# A two-helix minibinder against a Cyanidiaceae deaminase

The surface covered by the binder centred on a helix near the target's N-terminus, flanked by loops from farther along the chain. The target was a CMP/dCMP-type deaminase domain-containing protein from Cyanidiaceae, possibly one domain of it, and the binder had 70 residues.

Target sequence: MERRWVSFGQLSFVQMKTVQTAIDCVSRAYAPYSGFPVGAAVATNDGAVFGGCNVENASYGLSICAERVAIGNLYVNDAVPATEGGRTEPRRITCVAVYAPCVRRRNPDDVFCYPCGACRQVLVEHATPDAELILIGADTNAEQACPTDHALYCRFHVESLTALLPFGFTGEQLPLKDSQEETAFR

Starting binder: MSDEFRELLEEFMFFLFKVFWKAEEIVEEIAKTSENPEEAREIRREIDRLFERMFELFKEFFEELERRLR

Predicted starting complex, target first:
């Protein structure tokens, strides 16, 4: 499967819902310190979609990224109840979308914004092994108000979510049998 | 292939997407007061499947039309 730039009509319906939700969430961001609003969305294997936006803090270590907000929204609002033992199946996310319309203002050569390393790790905790990440790039300047059909003017790059962590997982984690974090997964 | 044809196809697909997603939103709103939320999830899955089927049929149809009109 070629994961190059695709148009909106080349997405599946779940992918369409996911990217549109991420786009819609951008305007709800609280980003007064950076001026860099981000929208995100996560989709489950049954096609439900939950959005998020970044919520900054004057102490940047306390800022909450859009992806984490979307994950929280998934768990608060999805109707799948906890199983016996109090925990639902943690690997429910099959699709993630991220949109940062102002990315070119920071670097004119950038078209879209990848999740940071910490958010990649958080996303993978809740994602199926084959989960996809959709990066959204605007075809036009992002300083203008988004039109109602803005997604038609975006380009999309679809990648494997787990492929984004080859350096994060392999470079920073001890072998599975040596790590407390690893034992939590087993 | 004509860029105009691709644009029309994209606009048509966006309209179809909005209609189907609106149908899902209505089902979800009704389900908020329902005693049967699992049925609402099943209906959403059925709408998803219907859209995917219709989307593939229309995509194939437009690709064939483009081929014939070239």

All structures and effects on binding were computed, and none was measured. Each candidate made one change to the working design, the best binder up to that point, and was compared with it.

## 1. Binder position 17

The first candidate put tyrosine in place of Phe17, a first-helix residue lying against the target's Phe8, Phe13, Met16, Lys17 and Gln20. The change was predicted to destabilize the complex and was dropped. No reliable binding arrangement emerged, so any explanation is tentative, but the added hydroxyl may have fitted poorly in this largely nonpolar site.

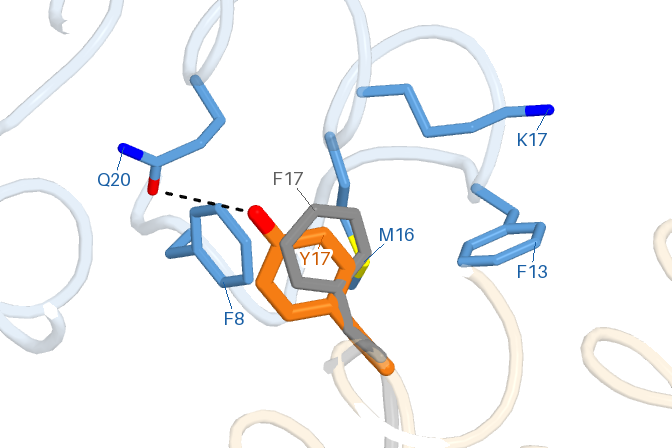
Tyrosine (orange) in place of binder Phe17 (gray), with target Phe8, Phe13, Met16, Lys17 and Gln20 in blue. Throughout, dashed lines are the polar contacts of just the one model drawn; the text counts only contacts that most of the models share.

## 2. Binder position 44

On the second helix, aspartate went in place of Arg44, which had formed a salt bridge with target Asp46 and touched target Ala48. Expected affinity stayed about level, and arginine was retained. The aspartate found no steady partner, while binder Lys18 gained a salt bridge to target Asp149 and binder Glu24 lost its bridge to target Lys17. Gains and losses may have cancelled.

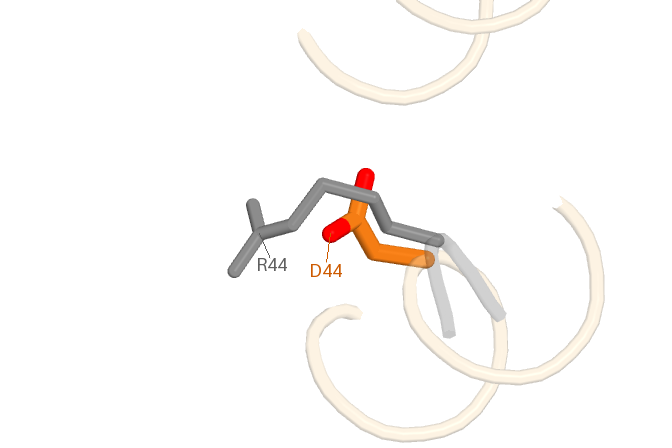
Aspartate in place of binder Arg44, with the old binder overlaid on the new pose and no target residue near enough to draw.

## 3. Binder position 14

Phe14, on the first helix, rested against the target's Phe8, Asp149 and Leu152. With tyrosine in its place, predicted stability hardly changed, and the working design stood. The new ring kept target Phe8 and Leu152 and exchanged Asp149 for His150, suggesting that this site had room for a hydroxyl.

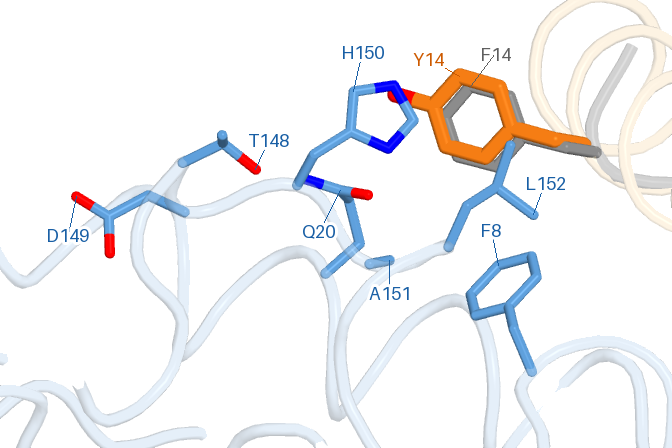
Tyrosine in place of binder Phe14, near target Phe8, Asp149, His150 and Leu152.

## 4. Binder position 21

This candidate had aspartate in place of Trp21, whose ring lay over target Lys17 and Gln20. Affinity was expected to be much the same, so the change was not adopted. Aspartate made no lasting contact, which implied that the large first-helix ring had contributed little.

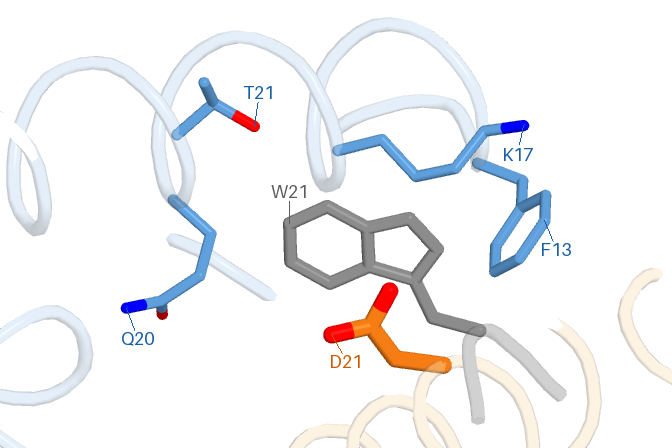
Aspartate in place of binder Trp21, near target Phe13, Lys17, Gln20 and Thr21.

## 5. Binder position 17

Glutamine was tried in place of Phe17, the ring set among target Phe8, Phe13, Met16, Lys17 and Gln20. It was expected to reduce affinity and was set aside. Glutamine still reached target Phe8, Phe13 and Met16 and hydrogen-bonded to Gln20, but a polar amide was probably a poor substitute for a ring among these hydrophobic neighbours. Binder Arg41 also came close to the like-charged target Arg91.

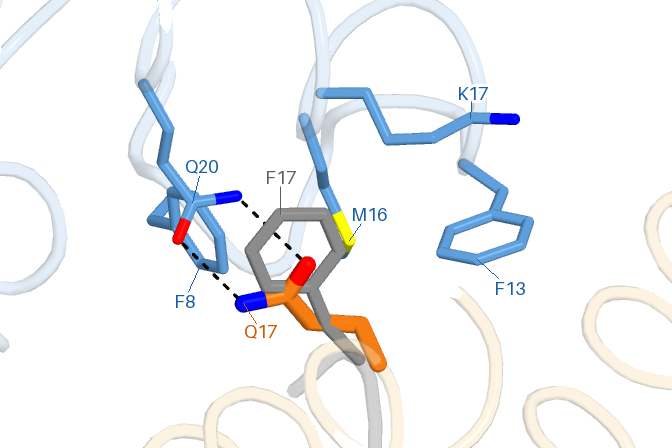
Glutamine in place of binder Phe17, among target Phe8, Phe13, Met16, Lys17 and Gln20.

## 6. Binder position 10

Early in the first helix, Glu10 hydrogen-bonded to target Ser7 and the backbone of target Gly9. Histidine in its place left the predicted stability essentially unchanged, and glutamate stayed. The histidine gave up both bonds and leaned on target Leu152, so either the bonds were worth little or the new packing compensated.

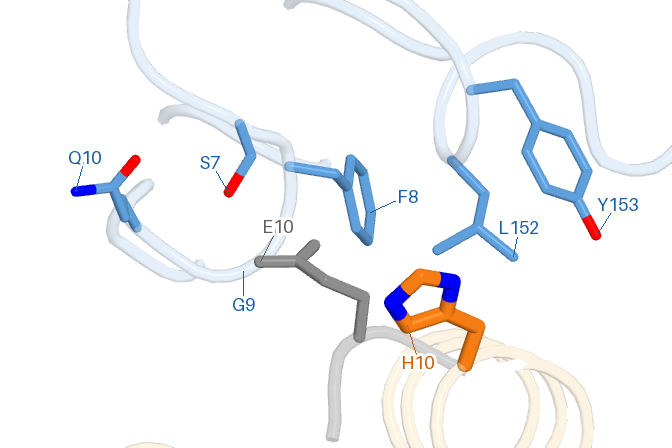
Histidine in place of binder Glu10, near target Ser7, Gly9 and Leu152.

## 7. Binder position 45

Lysine was introduced in place of Arg45, a second-helix residue touching target Asp46. This change was predicted to stabilize the complex and entered the working design. Lysine kept the positive charge and the same partner, while binder Glu10 and Glu24 gained packing against target Gly9 and Lys17, respectively. The local contacts did not explain the improvement.

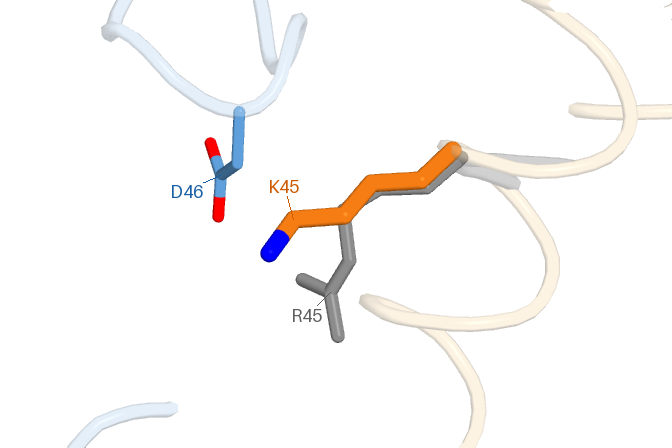
Lysine in place of binder Arg45, beside target Asp46.

## 8. Binder position 14

Next came methionine in place of Phe14, which now contacted the target's Phe8, Thr148, Asp149 and Leu152. A reduction in affinity was expected, and phenylalanine was kept. Methionine reached only target Phe8 and Leu152. The binder also shifted, losing salt bridges from its Glu24 to target Lys17 and from its Arg41 to target Asp46. Since tyrosine had been tolerated, a broad aromatic ring probably helped seat this helix.

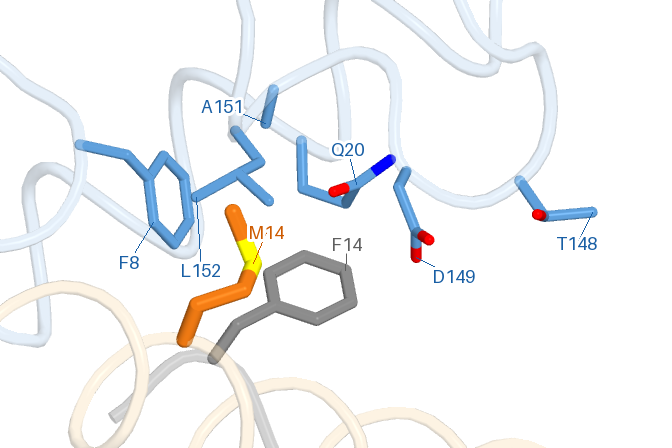
Methionine in place of binder Phe14, near target Phe8, Thr148, Asp149 and Leu152.

## 9. Binder position 55

This candidate carried leucine in place of Phe55, which at this stage only grazed target Gly9 from the second helix. The complex was predicted to be about as stable as before, and the change was not carried forward. Leucine brushed target Gly9, Leu11 and Met16. Neither side chain was well engaged, which may explain the indifference.

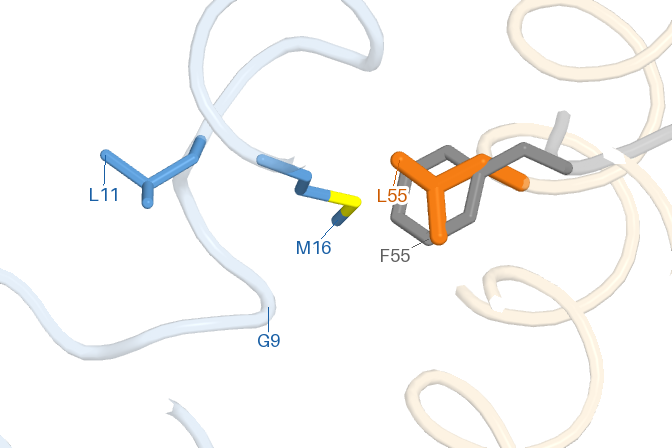
Leucine in place of binder Phe55, near target Gly9, Leu11 and Met16.

## 10. Binder position 48

Asp48, on the second helix, touched target Phe13 and formed a salt bridge with target Lys17. Phenylalanine in its place was expected to enhance affinity, and this candidate became the working design. The ring settled against target Val14, Asp46 and Gly47, while binder Phe55 gained packing on target Phe13 and Met16. Covering nonpolar surface apparently outweighed the salt bridge, and removing a negative charge near target Asp46 may also have helped.

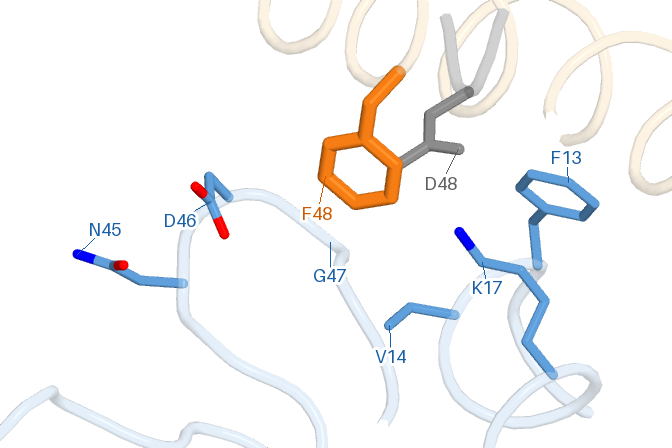
Phenylalanine in place of binder Asp48, among target Phe13, Val14, Lys17, Asp46 and Gly47.

## 11. Binder position 59

Farther along the second helix, methionine went in place of Lys59, which hydrogen-bonded to the backbone of target Gln10 and Leu11. The prediction was a destabilized complex, so lysine remained. Methionine only skimmed target Gly9 and Met16, and binder Phe48 and Phe51 lost contact with target Val14 and Phe13, respectively. The likely cause was that methionine could not donate hydrogen bonds to the backbone carbonyls.

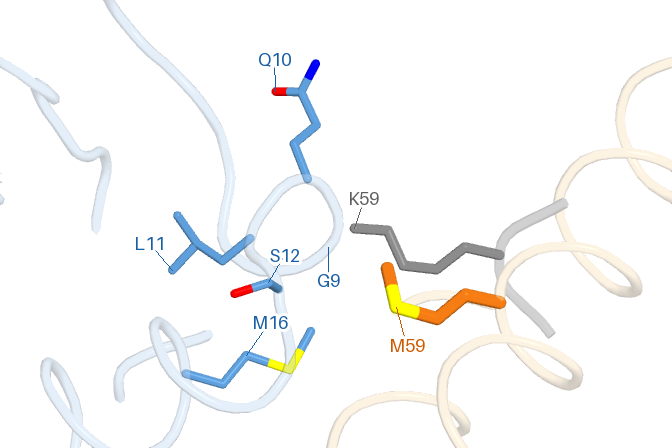
Methionine in place of binder Lys59, near target Gly9, Gln10, Leu11 and Met16.

## 12. Binder position 20

Leucine was tested in place of Phe20, a first-helix residue whose only partner was target Phe13. No clear effect on affinity was expected, and the working design was left alone. Leucine made the same contact, suggesting that a hydrophobic side chain sufficed without being aromatic.

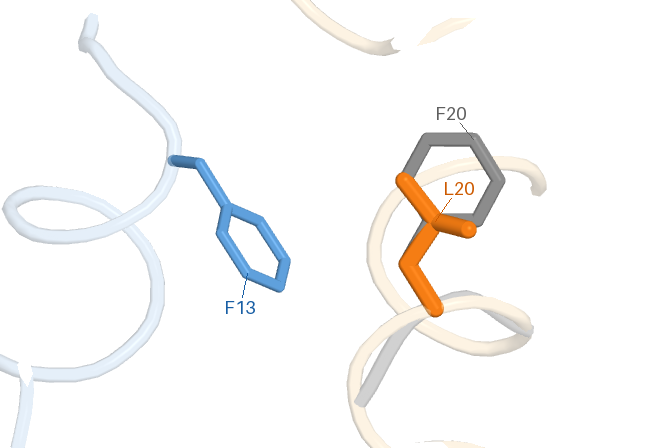
Leucine in place of binder Phe20, beside target Phe13.

## 13. Binder position 55

Leucine was again put in place of Phe55, which now lay against target Phe13 and Met16. The change was predicted to stabilize the complex and was adopted. Leucine kept both partners, and binder Phe14 regained target Asp149. The same change had been neutral before the binder acquired Phe48. That ring may have altered how the helix sat, creating a site better suited to the smaller leucine.

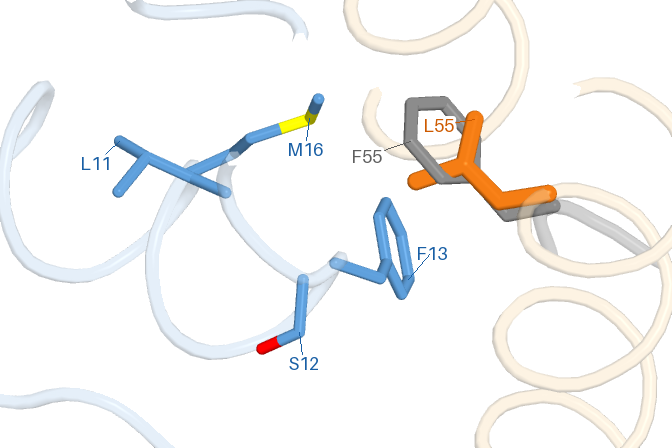
Leucine in place of binder Phe55, near target Leu11, Ser12, Phe13 and Met16.

## 14. Binder position 48

This candidate had asparagine in place of Phe48, by now in contact with target Phe13, Val14, Lys17, Asp46 and Gly47. It was expected to reduce affinity and went no further. Asparagine touched only target Phe13, which binder Glu24 and Leu55 no longer reached. Both aspartate and its neutral counterpart had now trailed phenylalanine, pointing to the ring's hydrophobic bulk as more important than removal of the charge.

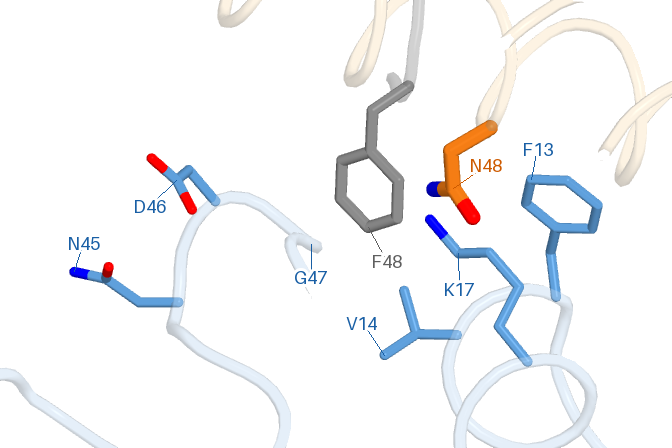
Asparagine in place of binder Phe48, near target Phe13, Val14, Lys17, Asp46 and Gly47.

## 15. Binder position 59

Lys59 leaned on target Gln10 and hydrogen-bonded to the backbone of target Gln10 and Leu11. With arginine in its place, expected affinity was comparable, and lysine was retained. Arginine still touched target Gln10 and bonded to the backbone of Gly9 and Leu11. Together with the methionine result, this suggested a need for a long, positively charged hydrogen-bond donor.

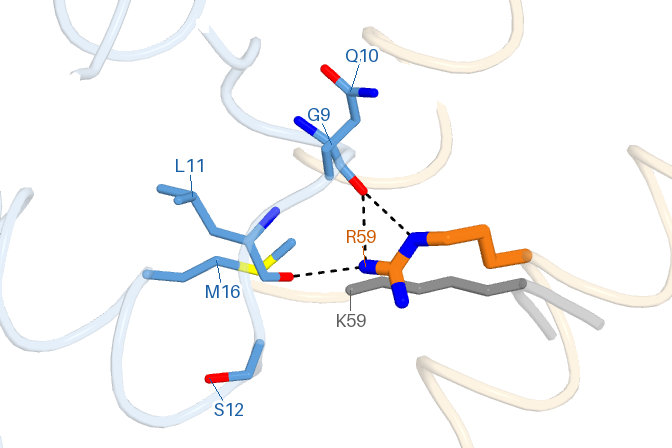
Arginine in place of binder Lys59, beside target Gly9, Gln10 and Leu11.

## 16. Binder position 55

Asparagine was tried in place of Leu55, which sat against target Phe13 and Met16. The change was predicted to destabilize the complex severely and was discarded. Asparagine held no steady contact, and losses spread along both helices, including binder Phe14 with target Asp149 and binder Lys45 with target Asp46. As asparagine is close to leucine in size, its polarity, and perhaps its poorer fit in helices, seemed responsible.

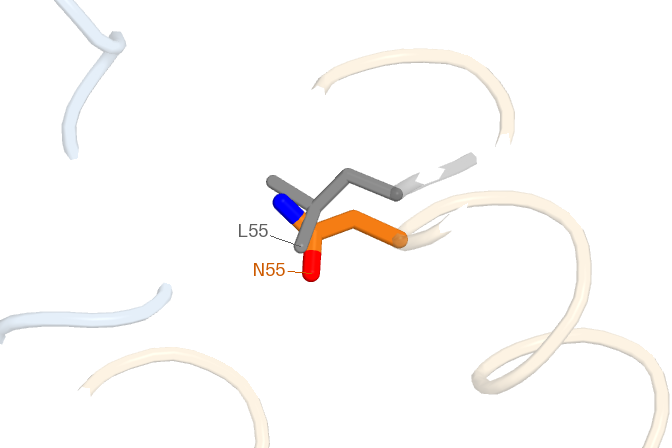
Asparagine in place of binder Leu55, with the old binder overlaid on the new pose and no target residue near enough to draw.

## 17. Binder position 17

Valine went in place of Phe17, which still spanned target Phe8, Phe13, Met16, Lys17 and Gln20. Affinity was expected to be greatly reduced, so phenylalanine stayed. Valine reached only target Phe13 and Met16, and binder Glu24 and Phe48 stopped packing against target Lys17. Taken with tyrosine and glutamine, this suggested that the site needed both a ring's reach and a wholly nonpolar side chain.

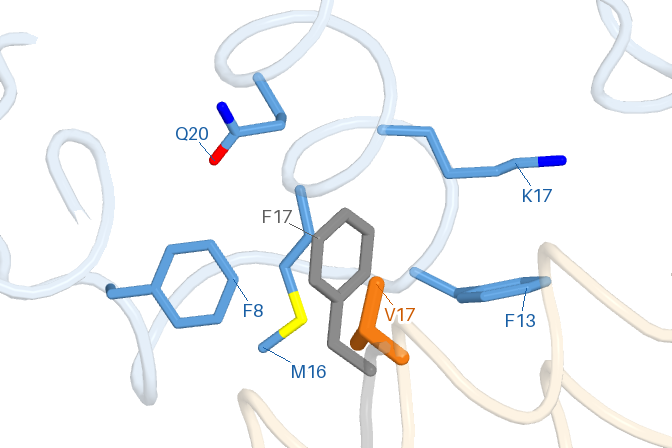
Valine in place of binder Phe17, among target Phe8, Phe13, Met16, Lys17 and Gln20.

## 18. Binder position 42

Glu42, on the second helix, had no steady partner on the target. Putting arginine in its place made little difference to predicted stability, and the change was not kept. Arginine found no partner either, so the position probably lay too far from the interface for its charge to matter.

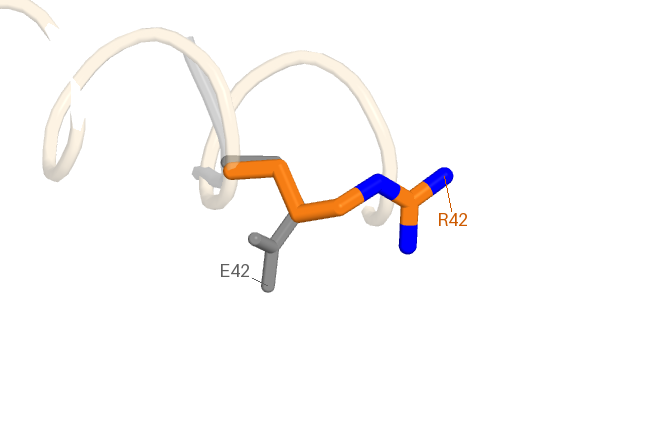
Arginine in place of binder Glu42, with no target residue near enough to draw.

## The resulting design

The best design was candidate 13, with lysine in place of Arg45, phenylalanine in place of Asp48 and leucine in place of Phe55. It was expected to enhance affinity greatly over the starting binder, and its interface was modelled with confidence.

Final binder: MSDEFRELLEEFMFFLFKVFWKAEEIVEEIAKTSENPEEAREIRKEIFRLFERMLELFKEFFEELERRLR

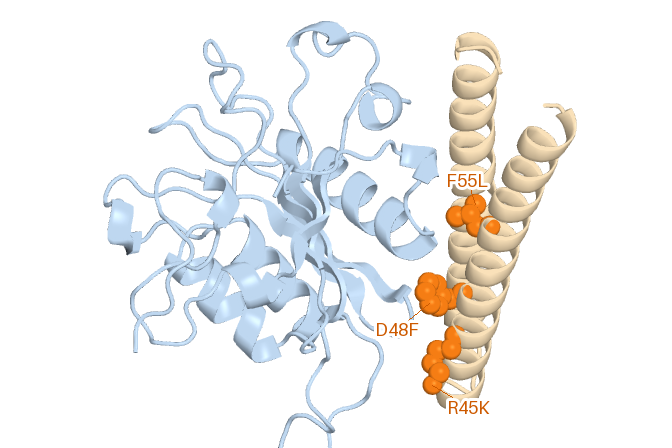
The whole final complex, with the target in pale blue, the binder in pale orange and side chains that differ from the start as orange spheres.

## What this target wants from a binder

The predictions favored hydrophobic coverage of the target's Phe8, Phe13, Val14 and Met16. On the binder's first helix, that meant phenylalanine at position 17 and an aromatic ring at 14. On the second, it meant phenylalanine at 48 and, with that ring present, leucine at 55. They also favored lysine or arginine at binder position 59, bonding to the backbone around target Leu11, and lysine over arginine at 45, for unclear reasons.

Binder positions 10, 20, 21, 42 and 44 each tolerated the one change tried. The predictions argued against small polar side chains at binder positions 48 and 55, methionine at 14 or 59, and tyrosine, glutamine or valine at 17.